Designing a minibinder for a Novosphingobium transcriptional repressor

The target is a transcriptional repressor from Novosphingobium sp. BW1.

Target sequence: MPQSPPSTGHLPTTGREPRQERSRQHRIPAAQLDELVLAALARAAAPLSAYQIIAALRDERKTVAPPPIYRALKRLLDQGEIERIEMLSAYRIRIVEKCIHAICDSCGGLSSIPASHAVDALNAAMKHAGFASPRLSIEATGRCARCELADRGGAG

Starting binder sequence: PSDEEKLKAPFREYFLAILDKLSKLDDLKGIKSIDIDYEDDGEPLEAYIDENGNLVIEMEEPDDYIYYDKKTGIVTFVVAGETITFKLAQ

Backbone model:
């Protein structure tokens, strides 16, 4: 049986040296980091992966450690400030509730299509099956109207 | 390159920076404290060798850690509920 990585949450803290003293002088507050991530997402024309967020922040900073960025993303997701688009492995600011995230196969563009009735029906089915507080995310692919028109214009 | 490989590159760089810091210590007996020299995002880390001879790096967050299995070369990051694994040599 392969050995699982150890859990650090069970280690005793008695007798440990003050490991945070120097790092706190060189670390931005969590709320400030969250705002930097939100700003990067707000500036982007498309959802950004965690890698792209790190890269965007590195344009303004010497280095950016990945663990704090992932912690910021988790906080922002839990707060409902951002959402993850699973097909893109990317994040964006949450704008529209009860929608279908449609990704264009040609241009990669994301359209968040309001679909309250459909989402309500799916949530009701989830609750009927006994799921408490369901979180539903609907993603689909296809070709956007812009790309369809471009092809027809060329053919015409 | 795949989205998975793009995701892992920053973690690989970070782990290599940690190894560089550790390589400058006399040995890894007991718990060693290091500070990664990242601009505004540095955090204190504690490193030790576990019962199986593998490297464990504790992060400030109690549920977050790095585990390096020296025999397989596999690095595991557990951060904010996400698990990122990669082989150090590529």
């Amino acid at each position: 049986m392969p050995q699982s990585p150890p859990s650090t949450g069970h280690l005793p803290t008695t007798g440990r040296e003050p490991r945070q003293e120097r790092s706190r002088q060189h670390r931005i507050p969590a709320a400030q980091l969250d705002e930097l991530v939100l700003a990067a997402l707000a500036r982007a024309a498309a959802p950004l992966s965690a890698y792209q967020i790190i890269a965007a922040l590195r344009d303004e900073r010497k280095t950016v450690a990945p663990p704090p960025i992932y912690r910021a993303l988790k906080r922002l997701l839990d707060q409902g400030e951002i959402e993850r688009i699973e097909m893109l492995s990317a994040y964006r600011i949450r704008i529209v509730e009860k929608c279908i995230h449609a990704i264009c196969d040609s241009c990669g563009g994301l359209s968040s299509i309001p679909a309250s009735h459909a989402v309500d029906a799916l949530n009701a089915a989830m609750k009927h099956a006994g799921f408490a507080s369901p979180r539903l995310s609907i993603e689909a692919t296809g070709r956007c109207a812009r790309c369809e028109l471009a092809d027809r214009g060329g053919a015409g | 390159p795949s989205d998975e490989e793009k995701l892992k590159a920053p973690f690989r760089e970070y782990f290599l920076a940690i190894l560089d810091k550790l390589s400058k210590l006399d040995d890894l007996k007991g718990i060693k404290s290091i500070d990664i020299d990242y601009e505004d995002d540095g955090e204190p880390l504690e490193a030790y060798i576990d019962e199986n001879g593998n490297l464990v790096i504790e992060m400030e967050e109690p549920d977050d850690y790095i585990y390096y299995d020296k025999k397989t070369g596999i690095v595991t990051f557990v951060v904010a509920g996400e698990t990122i694994t990669f082989k150090l040599a590529q």

Every structure here is computed, and every statement about binding is inferred from those structures rather than measured.

1. G42S, in the binder's second strand, leaves predicted binding unchanged. Glycine only grazes the target's S23, H26 and R27, and serine remains just as marginal against H26 and R27. Elsewhere, binder E39 loses its hydrogen bonds to target K62 and T63, while binder E82 meets target Y70. The starting design remains the current lead.

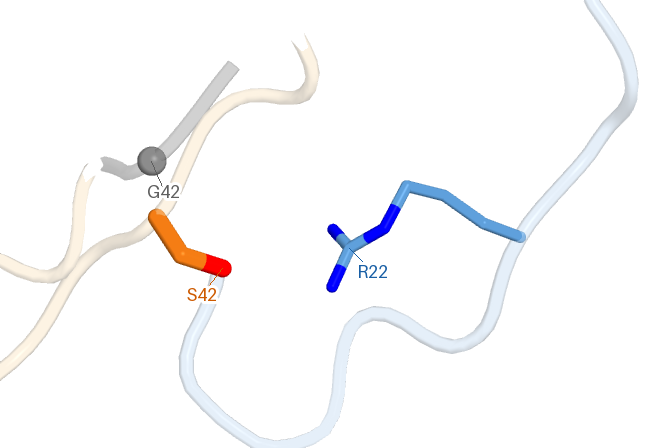
G42S near target R22, with the old side chain in gray, the new one in orange and the target's residues in blue. Throughout, dashed lines are the polar contacts of just the one model drawn; the discussion ignores those that don't recur across predictions.

2. L45F, in the same strand, is neither favored nor disfavored by the calculation. Leucine brushes target R19, whereas phenylalanine finds no lasting partner. The binder shifts, and its E39 trades a hydrogen bond to the backbone of target K62 for one to that of T63. The larger hydrophobic group adds no packing of its own and is not kept.

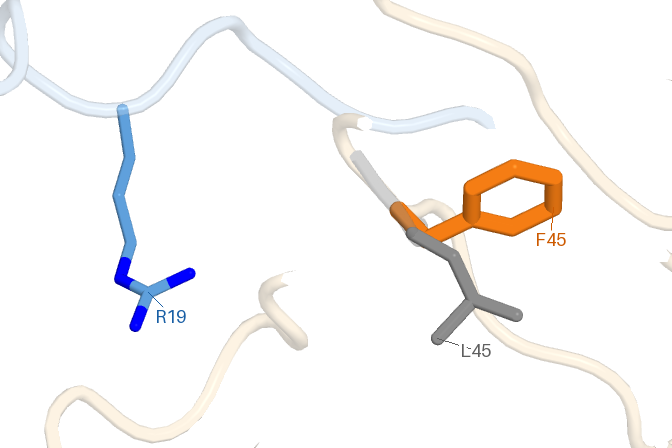
L45F beside target R19.

3. With I31V, in a binder loop, predicted binding is improved. Neither residue touches the target consistently. Binder E82 gains contact with target Y70, but it also does so in variant 1 without benefit, and binder P10 and D40 lose some packing. The contacts do not explain the gain. This variant becomes the current lead.

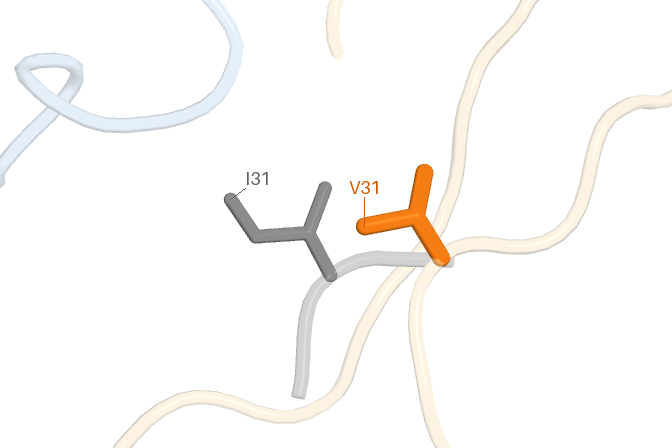
I31V, with no target residue close enough to be drawn.

4. The combination of D35N, F77W and V79Y, in the first and fifth strands, is disfavored by the calculation. N35 loses a faint contact with target S23. Tryptophan lies against target P66 and P67, where phenylalanine only skimmed P67, and position 79 moves from target P67 to Y70. The pose changes, separating binder E43 from target R71 and binder Y38 from target V64. Two enlarged side chains may crowd this surface, although no mutation can be blamed individually. None is retained.

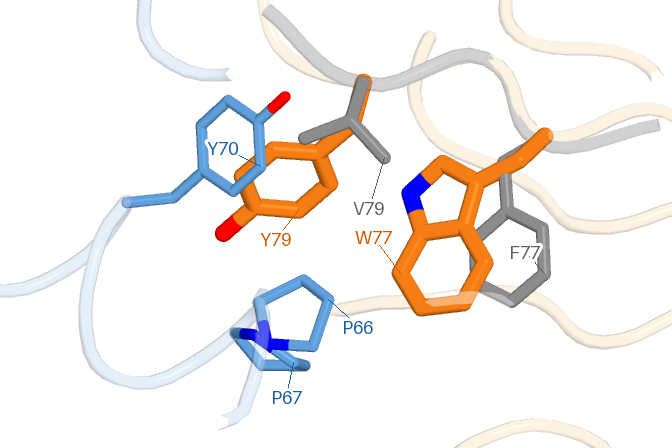
V79Y and F77W with target P66, P67 and Y70, the old binder superimposed on the new pose.

5. D41E and P44N in the second strand, together with the loop mutation E60D, make no real difference to predicted binding. In a shifted pose, the longer E41 reaches target I28 and P68, and N44 hydrogen-bonds to target R19 and R22. The shorter D60 keeps its salt bridge to target R19 but loses the one to R27. Gains and losses may cancel, and the current lead stands.

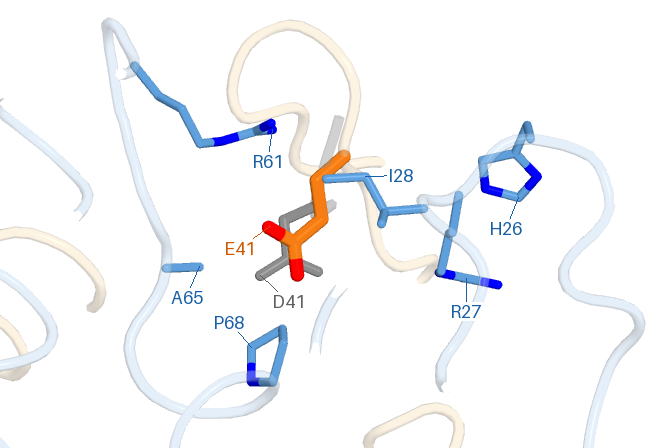
D41E among target H26, R27, I28, R61, A65 and P68.

6. Predicted binding is unchanged by Y67F, in the fourth strand. Tyrosine has no persistent target contact in the current lead, while phenylalanine rests against P5 and P6 near the target's N terminus. Aromatic rings suit proline, but this segment may be too mobile to reward the contact. The mutation is set aside.

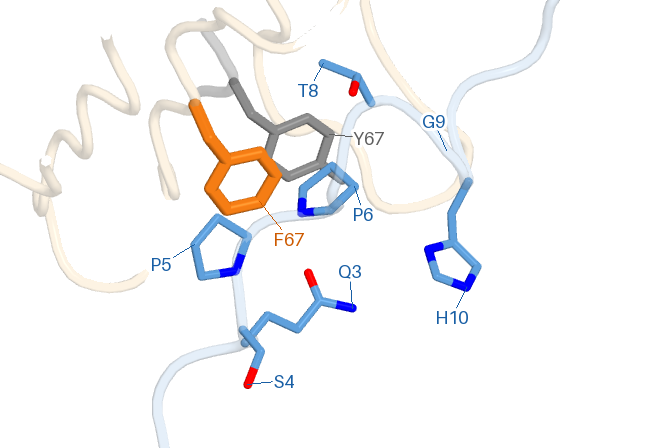
Y67F beside the target's N-terminal segment, including S4, P5 and P6.

7. E51K reverses a charge in a binder loop, and the variant is about as likely to bind, by the model, as the current lead. Neither side chain engages the target. Although the target's binding face is rich in arginine, this position is probably too remote for its charge to matter. Glutamate stays.

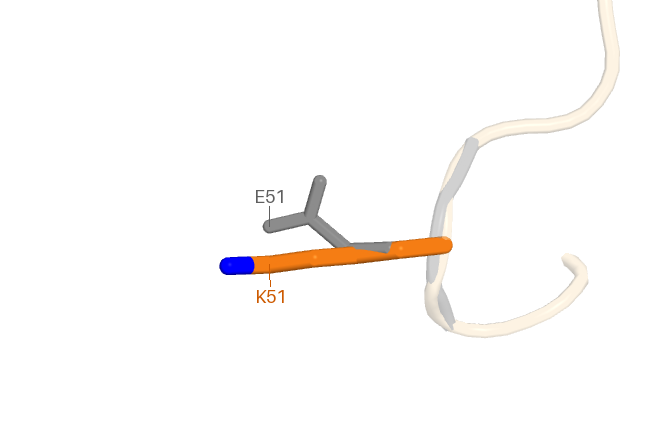
E51K, with the old binder superimposed on the new pose and no target residue within drawing range.

8. For P10D in the first helix, E61N in a loop and E82M in the sixth strand, predicted binding is weaker. Aspartate gives up proline's packing against target Y51 and I54 and forms a salt bridge with target R58, which binder E13 loses. N61 largely withdraws from target R71. M82 still touches target Y70 but cannot keep the salt bridge to target R84. Lost packing and the removal of acids near arginines are both plausible causes. The set is discarded.

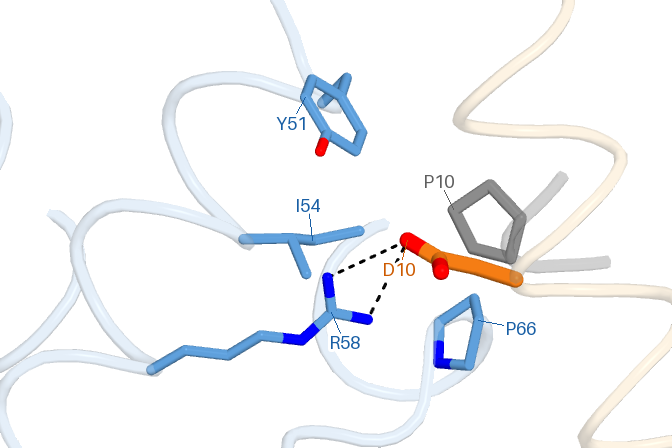
P10D with target Y51, I54, R58 and P66.

9. Y14I in the first helix, D35Y in the first strand and E46N in the second are together strongly disfavored by the calculation. No reliable pose emerges, so the new contacts cannot be read. In the current lead, binder Y14 covers target A65, P66 and P67, while D35 and E46 make little or no contact. Losing a flat ring against the prolines is therefore the likeliest cause, though it is not isolated. The current lead is unchanged.

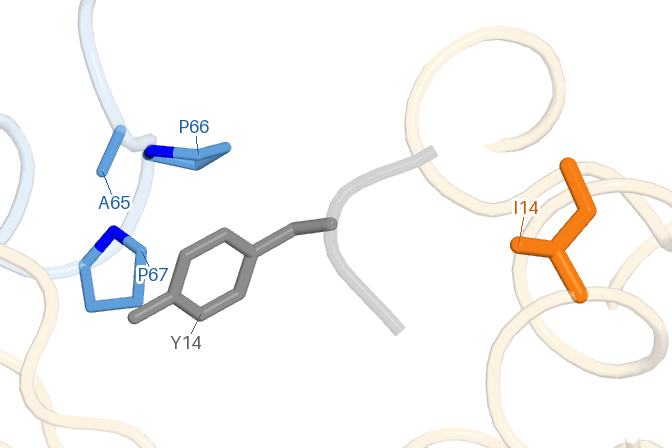
Y14I with target A65, P66 and P67, the variant superimposed on the earlier design's pose.

10. When Y14I is combined with E43F in the second strand and E61K in a loop, the variant is far less likely to bind, by the model. Again the binder cannot be placed with confidence. Besides the ring at position 14, it lacks E43, which formed a salt bridge with target R71, and it has a positive charge where E61 lay against that same arginine. Suspicion of Y14I grows, but the charge changes could also be damaging. Nothing is carried forward.

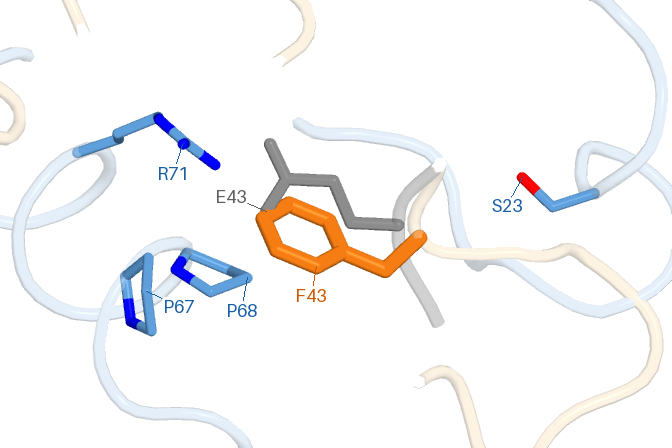
E43F with target S23, P67, P68 and R71, the variant superimposed on the earlier design's pose.

11. D35A, in the first strand, leaves predicted binding where it was. Only a glancing contact with target S23 disappears. The carboxylate seems dispensable in this lead, which suggests that its removal alone does not account for variants 4 and 9. Aspartate is retained.

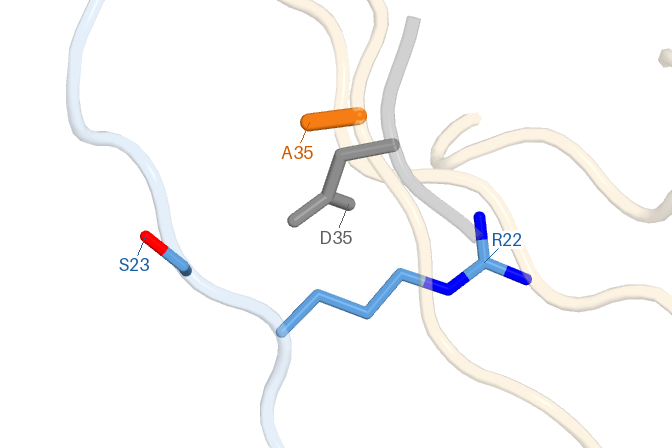
D35A near target R22 and S23.

12. The calculation is indifferent to V79I, in the fifth strand. Isoleucine preserves valine's contact with target P67 and extends to Y70. The site accommodates a slightly larger aliphatic group without rewarding it, and the current lead keeps valine.

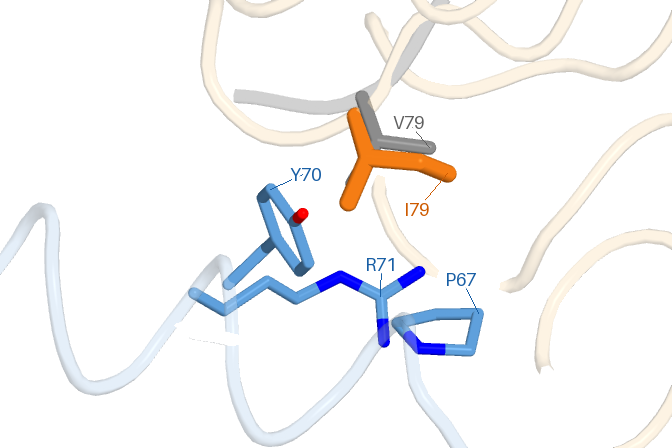
V79I with target P67, Y70 and R71.

13. With Y14W, in the first helix, predicted binding is reduced. Tryptophan covers the same target residues as tyrosine: A65, P66 and P67. Elsewhere, binder K6 leaves target Y51 and binder E46 pairs with target R19. The contacts offer no clear explanation, though the larger ring may sit less comfortably on the prolines. Aromatic character alone is evidently not enough, and tyrosine stays.

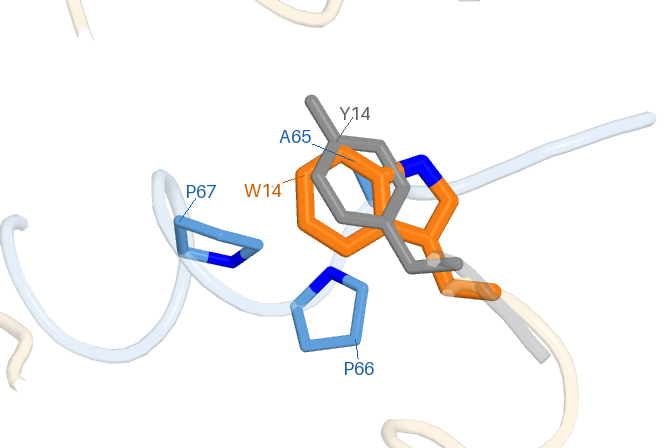
Y14W against target A65, P66 and P67.

14. With L7I, in the first helix, predicted binding is stronger. Both isomers make only slight contact with target Y70. The gains appear elsewhere: binder V31 meets target R16, while the backbone of binder P44 and the side chain of E46 engage target R19. Branching closer to the backbone may adjust how the helix sits, but the local contacts do not show why. The variant becomes the current lead, carrying I31V and L7I.

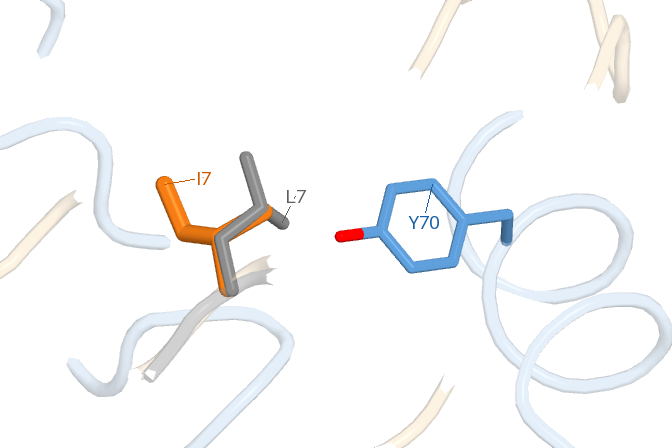
L7I beside target Y70.

15. I34K in the first strand, with E43A and E46D in the second, greatly reduces predicted binding. Alanine cannot keep the salt bridge to target R71, and the shorter D46 holds target R16 but loses R19. The pose shifts, and binder E58 also loses its salt bridge to target R16. Position 34 has no steady target contact before or after, though a lysine there could disturb the binder's fold. The causes cannot be separated, and all three mutations are dropped.

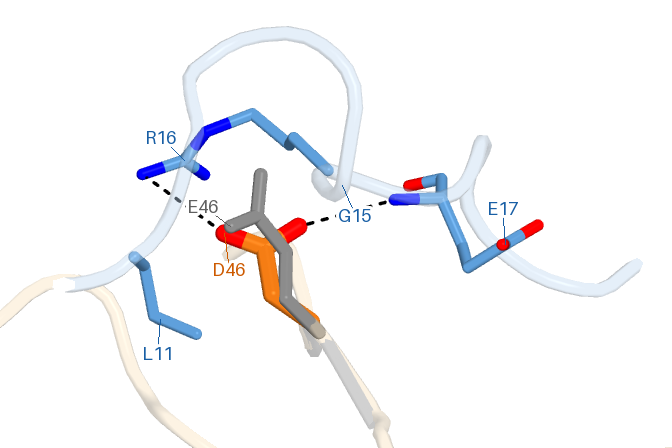
E46D with target L11, G15, R16 and E17, the old binder superimposed on the new pose.

16. P10E in the first helix, with D41Y and G42S in the second strand, is favored by the calculation. E10 takes over the salt bridge to target R58 from binder E13 and, unlike the shorter aspartate in variant 8, still lies against target Y51. Where D41 made only glancing contacts, Y41 packs against target R27, V64 and P68 and hydrogen-bonds to R71. The backbone of S42 hydrogen-bonds to target R27. G42S was neutral in the starting design, which points toward the other two mutations without establishing either. All three enter the current lead.

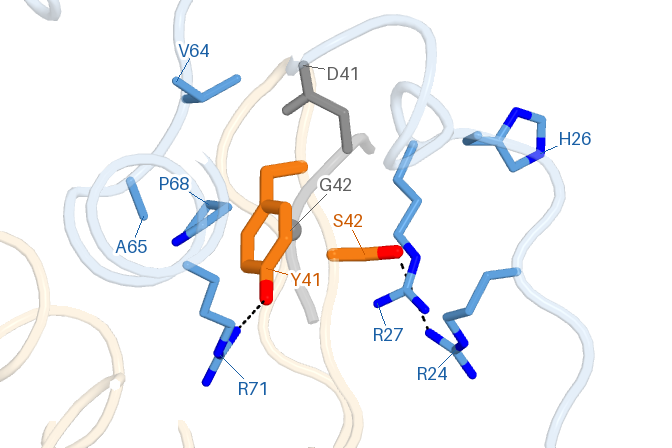
D41Y and G42S among target R24, H26, R27, V64, A65, P68 and R71.

17. After Y65F, in the fourth strand, predicted binding is essentially the same. Phenylalanine keeps tyrosine's contact with target L11 and loses the one with P6. The hydroxyl appears to contribute little, and the mutation is not adopted.

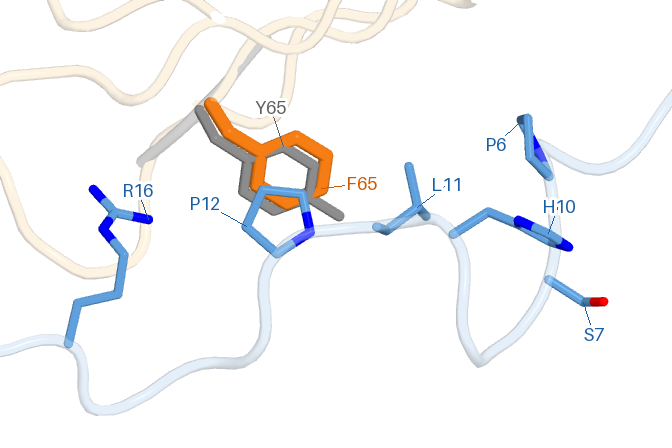
Y65F near target P6, H10, L11, P12 and R16.

The best design overall is variant 16, which carries L7I, P10E, I31V, D41Y and G42S. Its interface is modelled with confidence, and its predicted binding is much stronger than that of the starting design.

Final binder sequence: PSDEEKIKAEFREYFLAILDKLSKLDDLKGVKSIDIDYEDYSEPLEAYIDENGNLVIEMEEPDDYIYYDKKTGIVTFVVAGETITFKLAQ

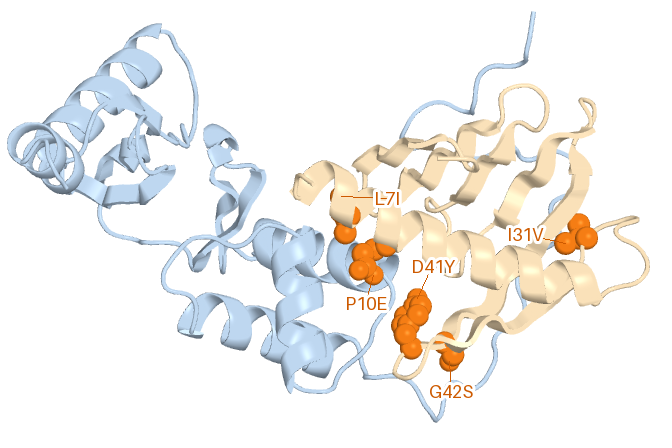
The final complex, with the target in pale blue, the binder in pale orange and the side chains that differ from the start as orange spheres.

The predictions favor a binder that covers the target's stretch from V64 to Y70 with well-fitted aromatic and aliphatic groups. Binder F11, Y14, Y38 and Y41 supply the rings, while I7 and V79 add compact packing. Tyrosine is the preferred residue among those tried at position 14, and isoleucine is preferred to leucine at 7. Valine at 31 also helps, for reasons the contacts leave open.

Around this patch, the predictions favor acids long enough to reach the target's arginines: binder E10 for R58, E43 and E61 near R71, and E46 and E58 near R19 and R16. Evidence for these comes from combined mutations and modelled contacts, so no single pairing is shown to be essential.

The changes to avoid, by the model, are tryptophan at 14 and, less certainly, isoleucine at 14, simultaneous enlargement of 77 and 79, lysine at 34, and loss of the acids facing target R71. The single mutations tried at binder positions 35, 45, 51, 65 and 67 are tolerated but bring no predicted gain.